Designing an antibody Fv against a LysR family transcriptional regulator

The target is a LysR family transcriptional regulator from Glycomycetaceae, and the sequence used here may be just one domain of it. The site is a helical surface, rich in arginine and leucine, that brings together two stretches of the chain. All structures and outcomes described here are computed, and none has been tested experimentally.

Target sequence: MRHLECFLAVGEERHFGRAAERLGMEQPPLSQRIRRLEKELGAELFDRSGGQVALTAAGDVLMREAPALLRQHQRMRSLVKRAAETDPADPPRPWSAIY

Starting Fv: VH: EVQLVQSGAEVKKPGASVKVSCKASGYTFTDYFMYWVRQAPGQGLEWIGEIYPRIRWTNFNEKFKSRATLTVDTSTSTAYLELSSLRSEDTAVYYCARAGAGDYWGQGTLVTVSS VL: DIQMTQSPSSLSASVGDRVTITCKASQNVYSLLAWFQQKPGKAPKGLIYSASTLDSGVPSRFSGSGSGTDFTLTISSLQPEDFATYYCQQDSSYPWTFGQGTKVEIK

Modelled complex:
């Protein structure tokens, strides 16, 4: 999910340096995370050939889809944490019945 | 327990701006999107936009994009909605909400715009 | 914008009745649909997310079903505290949109 956070920051800033600053990281590691994501998806997400960073068509799709994936991941993390905890005042329910 | 506590009611004149606060507690503020919804008197719900506090990424309903600003202060776990160039049709209760497992809403902030 | 149409707009039912409310999306929202309950003068309260998953602490008499464009909220045995307006909401496509609401009156 960190790769998607990095992608969203670069997509909004349209600038790797400003996105790196926003994320509190150095630019070379940020660029490397984006290239890894592009390789994993099999498509370039940014067009770097001009002077300004632009989203590709694949990048535009991911800008729309990535927030939903992050929200679902956040939900999953919350559900897993609750299942690992038992509230003595509220007896445990089957995991599926809670969520 | 998760709580979202909003600032108090506001009365504004047309053309003014309002800034509504939403203080979060009971969870890691930077781990969840927060969104804003309004409800005019006797009306349904209207999505304004959202912010992801960790990276300050925002997205807006196009209807509000030119007049709305979403910000956060991660040191106080507080989100803000600022709406400018107010009109009488902006009179509504404004809610912050955290999406996720267990959707949580603030108590609402009534903003009244009248001359 | 994705239009969310709820049916019925209002209904009256007795305590103990099974109540169903439908929500139709103008295009595919997959399972990215939530249900909310709102009582007069109160903030909305989350009931269901991802079409069928109950929010924490929601009574088991509430259930949700559906995917794609057609969704249903069911209250298996209506209780006096279930008098409220119910909204569906999609978060599949921007802007997020809500149904117009269904007012449930207990008779």
């Amino acid at each position: 999910m960190r790769h998607l956070e990095c992608f969203l920051a670069v997509g909004e800033e349209r600038h790797f340096g400003r996105a790196a600053e926003r994320l509190g990281m150095e630019q070379p590691p940020l660029s490397q995370r984006i290239r890894r994501l592009e390789k994993e998806l099999g498509a370039e997400l940014f067009d770097r050939s001009g002077g300004q960073v632009a989203l590709t068509a694949a990048g535009d799709v991911l800008m729309r889809e990535a927030p939903a994936l992050l929200r679902q991941h956040q939900r999953m993390r919350s559900l897993v944490k609750r299942a690992a905890e038992t509230d003595p005042a509220d007896p445990p329910r089957p995991w599926s019945a809670i969520y | 327990e998760v709580q979202l506590v909003q600032s108090g009611a506001e009365v504004k004149k047309p053309g003014a701006s309002v800034k509504v606060s939403c203080k979060a507690s009971g969870y890691t503020f930077t781990d969840y999107f927060m969104y804003w919804v309004r409800q005019a008197p006797g009306q349904g719900l209207e999505w304004i936009g959202e912010i992801y506090p960790r990276i300050r990424w925002t997205n807006f309903n196009e209807k509000f994009k030119s007049r709305a600003t979403l910000t956060v202060d991660t040191s106080t776990s507080t989100a803000y909605l600022e709406l400018s160039s107010l009109r009488s049709e902006d009179t509504a209760v404004y809610y912050c909400a955290r999406a996720g497992a267990g959707d949580y809403w603030g108590q609402g902030t009534l903003v009244t715009v009248s001359s | 914008d994705i239009q969310m149409t709820q049916s019925p707009s209002s209904l009256s039912a007795s305590v103990g009745d099974r109540v169903t409310i439908t929500c139709k999306a103008s295009q595919n929202v997959y399972s990215l649909l939530a249900w909310f309950q709102q009582k007069p003068g109160k903030a909305p309260k989350g009931l269901i997310y991802s079409a069928s998953t109950l929010d924490s602490g929601v009574p088991s008499r509430f259930s949700g079903s559906g995917s794609g464009t057609d969704f249903t909220l069911t209250i298996s045995s209506l209780q006096p505290e279930d008098f409220a307006t119910y909204y569906c909401q999609q978060d599949s496509s921007y802007p997020w949109t809500f149904g117009q609401g269904t007012k449930v009156e207990i008779k």

Numbering is sequential along each chain. Binder residues are labelled heavy or light, and all others belong to the target. In the starting model, heavy CDR-H2 lies against Glu5, Leu8, Glu12, Arg22 and Leu23, while CDR-H1 covers the stretch from Pro67 to Ser78. CDR-H3 and the light chain meet Arg71, Gln72, Arg75, Leu79 and Arg82. Each trial is made from the current lead, initially the starting Fv, and compared with it.

The first trial, light S50H in CDR-L2, leaves predicted binding essentially unchanged. Histidine takes over serine's hydrogen bond to Gln72, so the position appears to have room for a larger polar group. Elsewhere, light Asp91 loses its salt bridges to Arg71 and Arg75 without an evident net cost. The starting Fv remains the current lead.

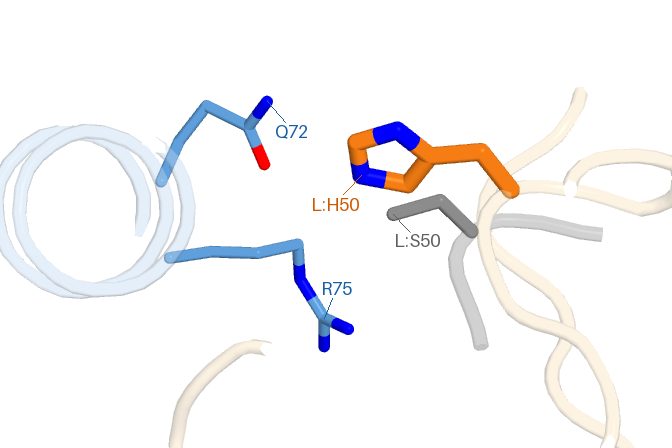
Light S50H near target Gln72 and Arg75, with the old side chain in gray, the new one in orange and target residues in blue. In every panel, a dashed line is a polar contact in that particular model; the description keeps to bonds found in a majority of the models.

Light D91E, in CDR-L3, is predicted to be neutral. Aspartate forms salt bridges with Arg71 and Arg75 and a backbone hydrogen bond to Arg71. The longer glutamate keeps the salt bridges but gives up the hydrogen bond. Flexible arginines can probably adjust to either acid, and the mutation is not kept.

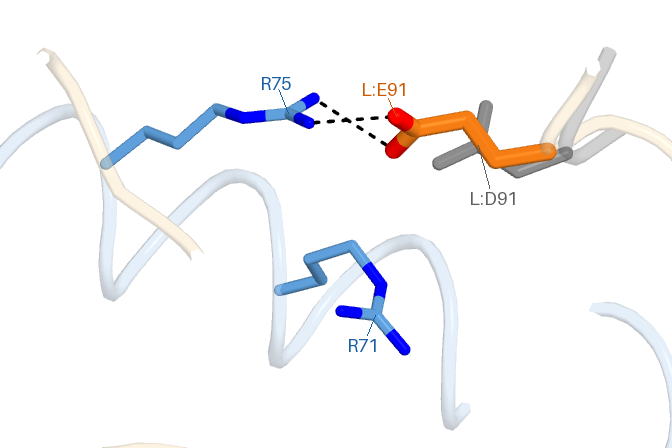
Light D91E with target Arg71 and Arg75.

With heavy Y52N and light Y94A together, predicted binding is weaker. Heavy Tyr52, in CDR-H2, rests against Glu5 and hydrogen bonds to both Glu5 and Gln74, while light Tyr94, in CDR-L3, hydrogen bonds to Arg71. The double mutant has no reliable modelled pose, so its contacts cannot be read and neither mutation can be singled out. Both are dropped.

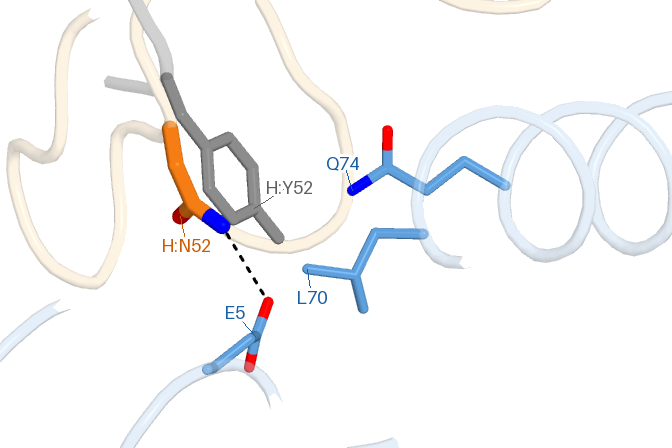
Heavy Y52N with target Glu5, Leu70 and Gln74.

Heavy Y52S alone is expected to give a much weaker binder, and again the Fv cannot be placed with confidence. Serine retains a hydroxyl but lacks the ring that carries it out toward Glu5 and Gln74. Tyrosine's reach and bulk probably help it bridge the two stretches of the site, and it stays in the current lead.

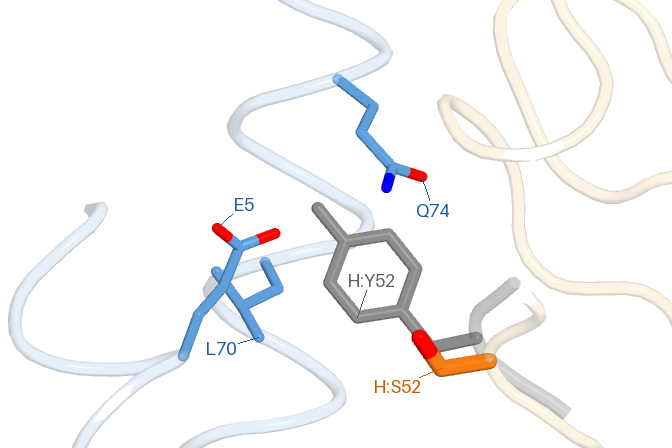
Heavy Y52S with target Glu5, Leu70 and Gln74.

Light D91S is predicted to be harmless, though it offers no gain and is not adopted. The salt bridges to Arg71 and Arg75 disappear along with the backbone hydrogen bond, and serine only grazes Arg71. Since aspartate, glutamate and serine perform about equally, the charge here seems dispensable, however well it appears to match the target.

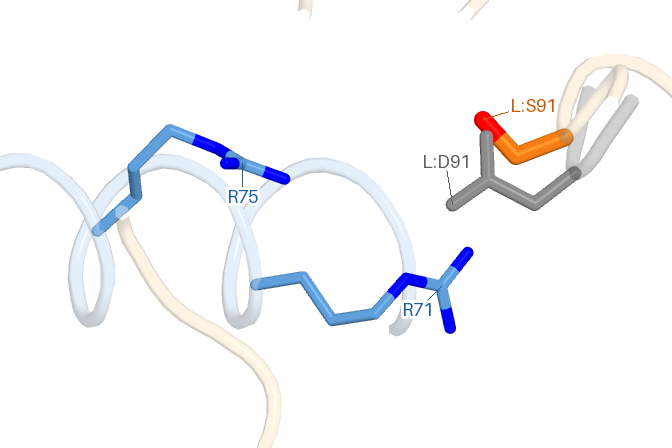
Light D91S with target Arg71 and Arg75.

Predicted binding is reduced by heavy E50I, in CDR-H2. Glutamate forms a salt bridge with Arg71, which the hydrophobic isoleucine cannot do, and the mutant yields no dependable pose. The acids around this arginine are therefore probably unequal in value, with heavy Glu50 mattering more than light Asp91. The glutamate is retained.

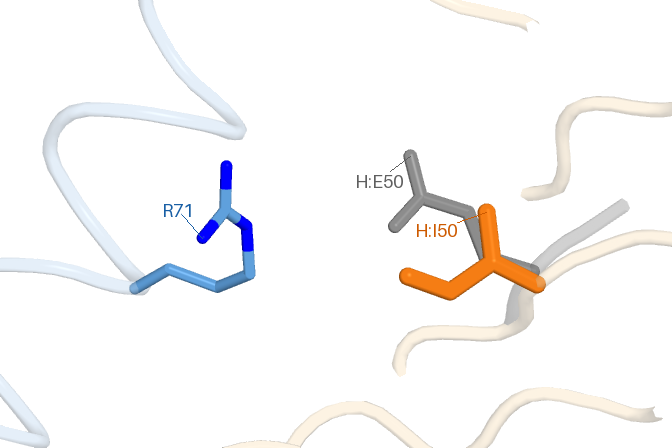
Heavy E50I with target Arg71.

Light T53N, in CDR-L2, is predicted to be beneficial, and this variant becomes the current lead. Neither threonine nor asparagine touches the target consistently at this stage, and the only other change is the loss of the salt bridge between light Asp91 and Arg71. The contacts do not explain the gain.

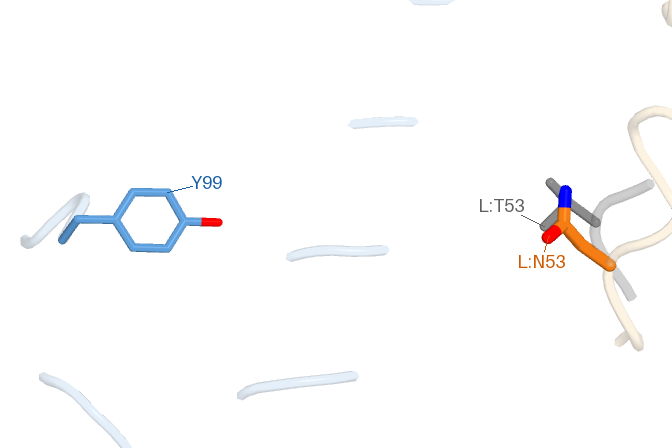
Light T53N with target Tyr99.

Heavy W57F, in CDR-H2, improves predicted binding and is carried forward. Phenylalanine lies against Leu8, Glu12 and Pro67, just as tryptophan does. Leucine and proline offer a nonpolar surface suited to a flat ring, and the smaller ring may fit it more comfortably, although the contact partners themselves are the same.

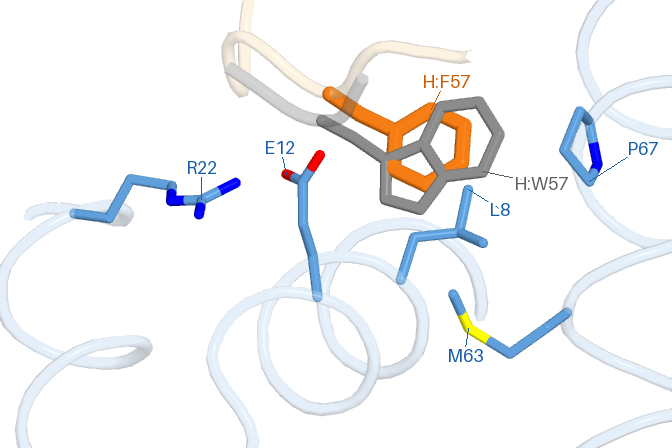
Heavy W57F with target Leu8, Glu12, Arg22, Met63 and Pro67.

Heavy F57I makes predicted binding much weaker. Isoleucine still meets Leu8 but no longer reaches Glu12 or Pro67. Hydrophobicity alone seems insufficient here: spanning the patch appears to need the breadth of an aromatic ring, which tryptophan and phenylalanine share. The current lead keeps phenylalanine.

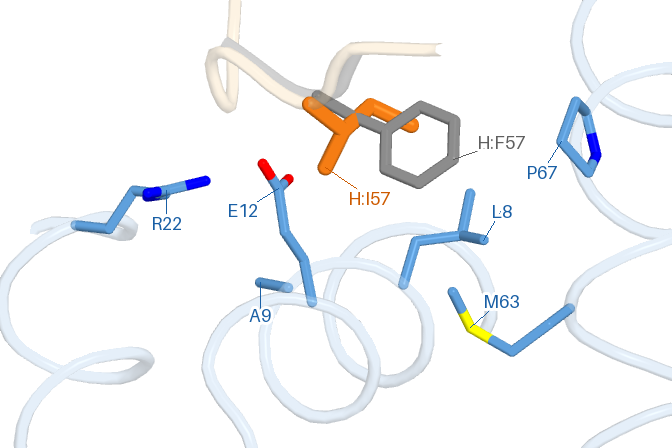
Heavy F57I with target Leu8, Ala9, Glu12, Arg22, Met63 and Pro67.

Combining heavy Y32F in CDR-H1 with heavy R54K in CDR-H2 gives stronger predicted binding, and both enter the current lead. Tyr32 has by now lost its starting hydrogen bond to Ser78, and phenylalanine preserves the ring's contact with Gln74 and Ser78. Lysine keeps arginine's salt bridge to Glu5 and also lies snugly along that residue. A potentially repulsive approach to Arg77 is exchanged for one to Arg2. Either shedding an unused hydroxyl or fitting Glu5 better could help, but the trial does not separate the two.

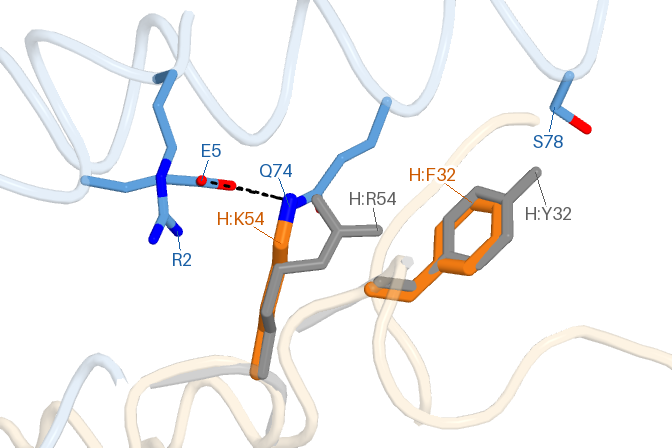
Heavy R54K and Y32F with target Arg2, Glu5, Gln74 and Ser78.

Light Y49N, a framework mutation just before CDR-L2, is predicted to be helpful and is kept. Tyrosine presses against Arg75, whereas asparagine only brushes Arg75 and Leu79. Elsewhere, heavy Phe33 gains contact with Gln74, heavy Tyr52 regains its hydrogen bond to Gln74, and light Leu32 settles against Gln72. Heavy Phe32 loses contact with Ser78, as does heavy Phe57 with Met63. Removing the bulky ring may let the Fv sit better as a whole.

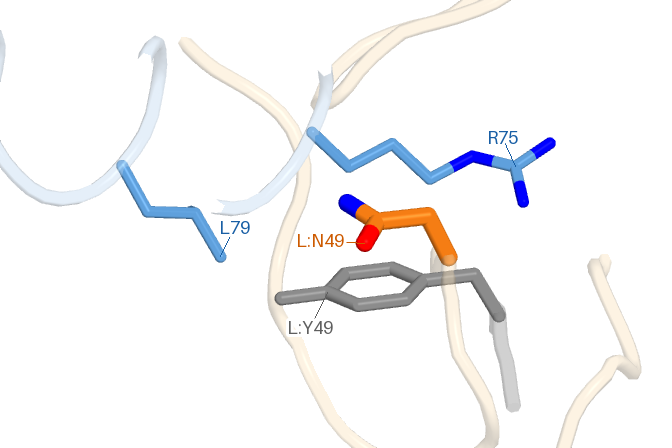
Light Y49N with target Arg75 and Leu79.

The pair heavy Y52W and light W96M is predicted to be deleterious and is discarded. Tryptophan at heavy 52 retains tyrosine's contact with Glu5 and Leu70 but not its hydrogen bonds to Glu5 and Gln74. In CDR-L3, methionine hardly meets Arg71, against which the old tryptophan rests. Heavy Tyr35 now engages Arg71, but heavy Phe33, Ile55 and Ala101 lose their respective contacts with Leu70, Leu8 and Leu79. Either mutation could account for the decline.

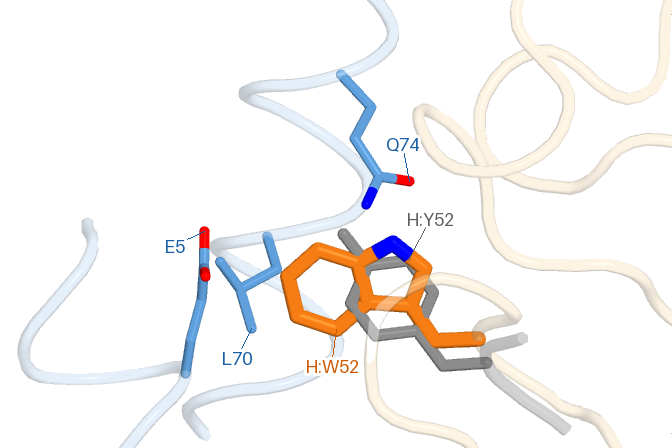
Heavy Y52W with target Glu5, Leu70 and Gln74.

With heavy F33T, in CDR-H1, predicted binding is greatly reduced. The phenylalanine ring sits among Pro67, Leu70, Arg71 and Gln74. Threonine keeps the backbone hydrogen bond to Gln74 and adds another to the same residue, but gives up all that packing. Heavy Asp31 and Tyr52 also lose their hydrogen bonds to Gln74, and heavy Ala101 its bond to Arg82. The ring appears to be an anchor that a small polar group cannot replace, and it stays.

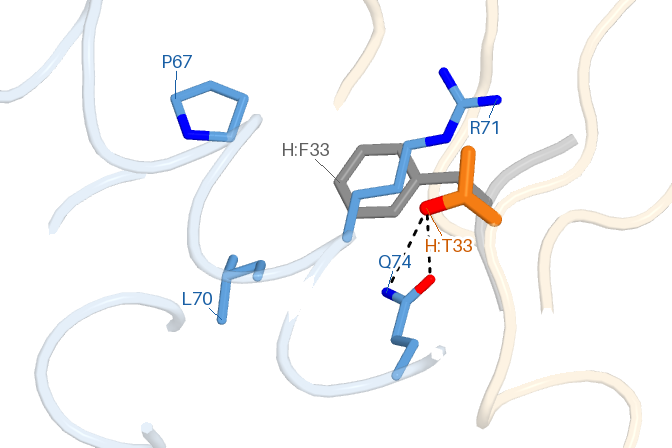
Heavy F33T with target Pro67, Leu70, Arg71 and Gln74.

A variant carrying heavy A99M and light Y94F is expected to be a far weaker binder. Heavy Ala99, in CDR-H3, lightly touches Arg71 and Arg75, while the larger methionine finds no stable contact. Light Tyr94 rests on Pro67 in the current lead, but phenylalanine merely skims Arg64. Heavy Glu50 and Phe33 both disengage from Arg71, and heavy Tyr52 loses its bond to Gln74. New links from heavy Asp31 to Arg77 and heavy Tyr35 to Arg71 do not compensate. The centre of the interface seems disturbed, though by which mutation is unclear, and neither is kept.

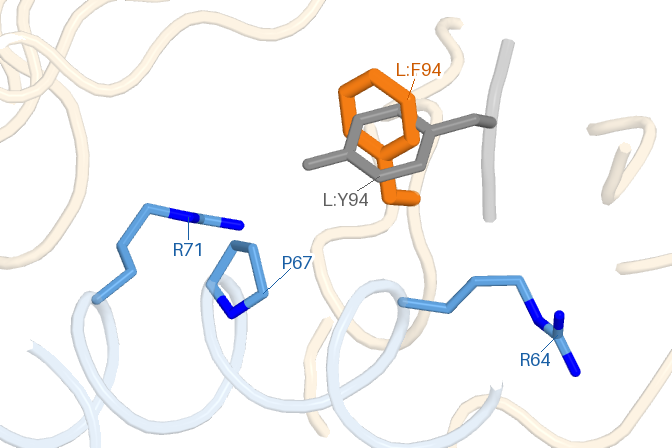
Light Y94F with target Arg64, Pro67 and Arg71.

Light W96P is predicted to be harmful. Proline makes no lasting target contact, so tryptophan's packing against Arg71 is lost. Heavy Tyr35 engages that arginine and heavy Phe32 regains Ser78, but hydrogen bonds vanish from heavy Gly100 to Arg75, heavy Ala101 to Arg82 and light Ser50 to Gln72. Aromatic rings pair well with arginine, and tryptophan may also support the neighbouring loops, which would fit the methionine result too. It remains in place.

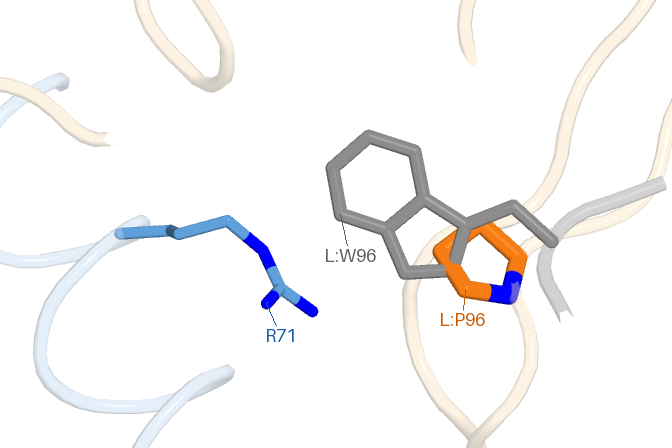
Light W96P with target Arg71.

Predicted binding is much weaker with heavy F57L and heavy A101S. Leucine, like isoleucine, holds on to Leu8 but misses Glu12 and Pro67. In CDR-H3, serine keeps alanine's contact with Leu79 but loses both the contact with Arg75 and the backbone hydrogen bond to Arg82. Heavy Thr58 also parts from Glu12, light Tyr94 from Pro67, and light Asp91 no longer lies against Arg71. The pattern fits a need for a ring at heavy 57, though serine may share the blame. The current lead is unchanged.

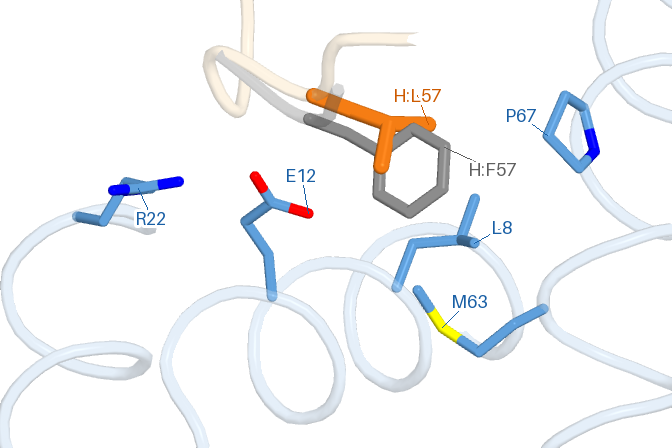
Heavy F57L with target Leu8, Glu12, Arg22, Met63 and Pro67.

Heavy D31N with heavy Y52T sharply reduces predicted binding, and the pair is set aside. Asp31, in CDR-H1, makes a backbone hydrogen bond to Gln74, while Tyr52 links Glu5, Leu70 and Gln74. No trustworthy pose emerges for the mutant. Asparagine could in principle keep a backbone bond, and the serine trial makes the loss of tyrosine the likelier cause, but D31N is not tested alone.

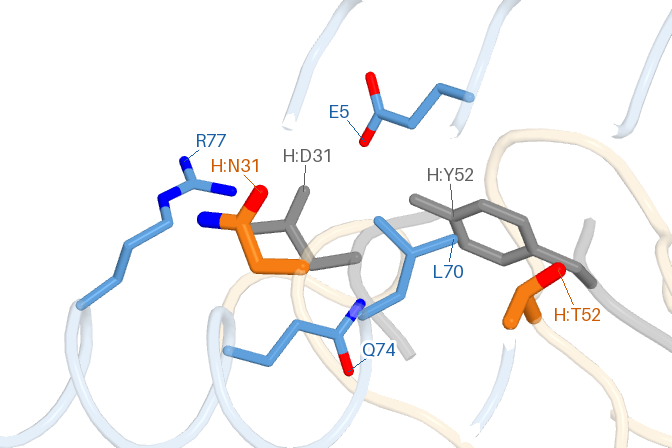
Heavy Y52T and D31N with target Glu5, Leu70, Gln74 and Arg77.

The best design overall carries heavy Y32F, R54K and W57F with light Y49N and T53N. It is expected to be a much stronger binder than the starting Fv, and its interface is modelled with confidence. Light Asn53 now rests against Leu79, and the backbones of heavy Ala101 and light Leu54 hydrogen bond to Arg82.

Final Fv: VH: EVQLVQSGAEVKKPGASVKVSCKASGYTFTDFFMYWVRQAPGQGLEWIGEIYPKIRFTNFNEKFKSRATLTVDTSTSTAYLELSSLRSEDTAVYYCARAGAGDYWGQGTLVTVSS VL: DIQMTQSPSSLSASVGDRVTITCKASQNVYSLLAWFQQKPGKAPKGLINSASNLDSGVPSRFSGSGSGTDFTLTISSLQPEDFATYYCQQDSSYPWTFGQGTKVEIK

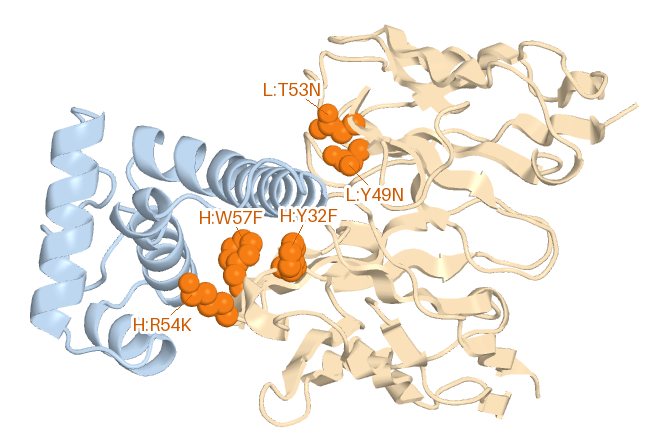
The whole final complex, with the target in pale blue, the binder in pale orange and side chains that differ from the start as orange spheres.

For this target, the predictions favor an aromatic core supported by a few well-placed polar groups. Phenylalanine at heavy 33 covers Pro67, Leu70, Arg71 and Gln74. Tyrosine at heavy 52 supplies both the bulk and the hydroxyl to link Glu5 with Gln74. Heavy 57 needs a ring across Leu8, Glu12 and Pro67, preferably phenylalanine. Arg71 is best met by glutamate at heavy 50 and tryptophan at light 96. Asparagine is favored at light 49 and 53, and phenylalanine at heavy 32 with lysine at heavy 54 is favored as a pair. Light 50 tolerates histidine, and light 91 does not need its charge.

The predictions argue against small polar residues at heavy 33 or 52, branched aliphatic residues at heavy 57, a hydrophobic replacement for heavy Glu50 and proline at light 96. Changes at heavy 31, 99 and 101 and light 94 fare poorly only in combinations, so their individual effects remain open. Above all, the modelled interface favors keeping the central rings in place, even where a substitution offers an extra hydrogen bond.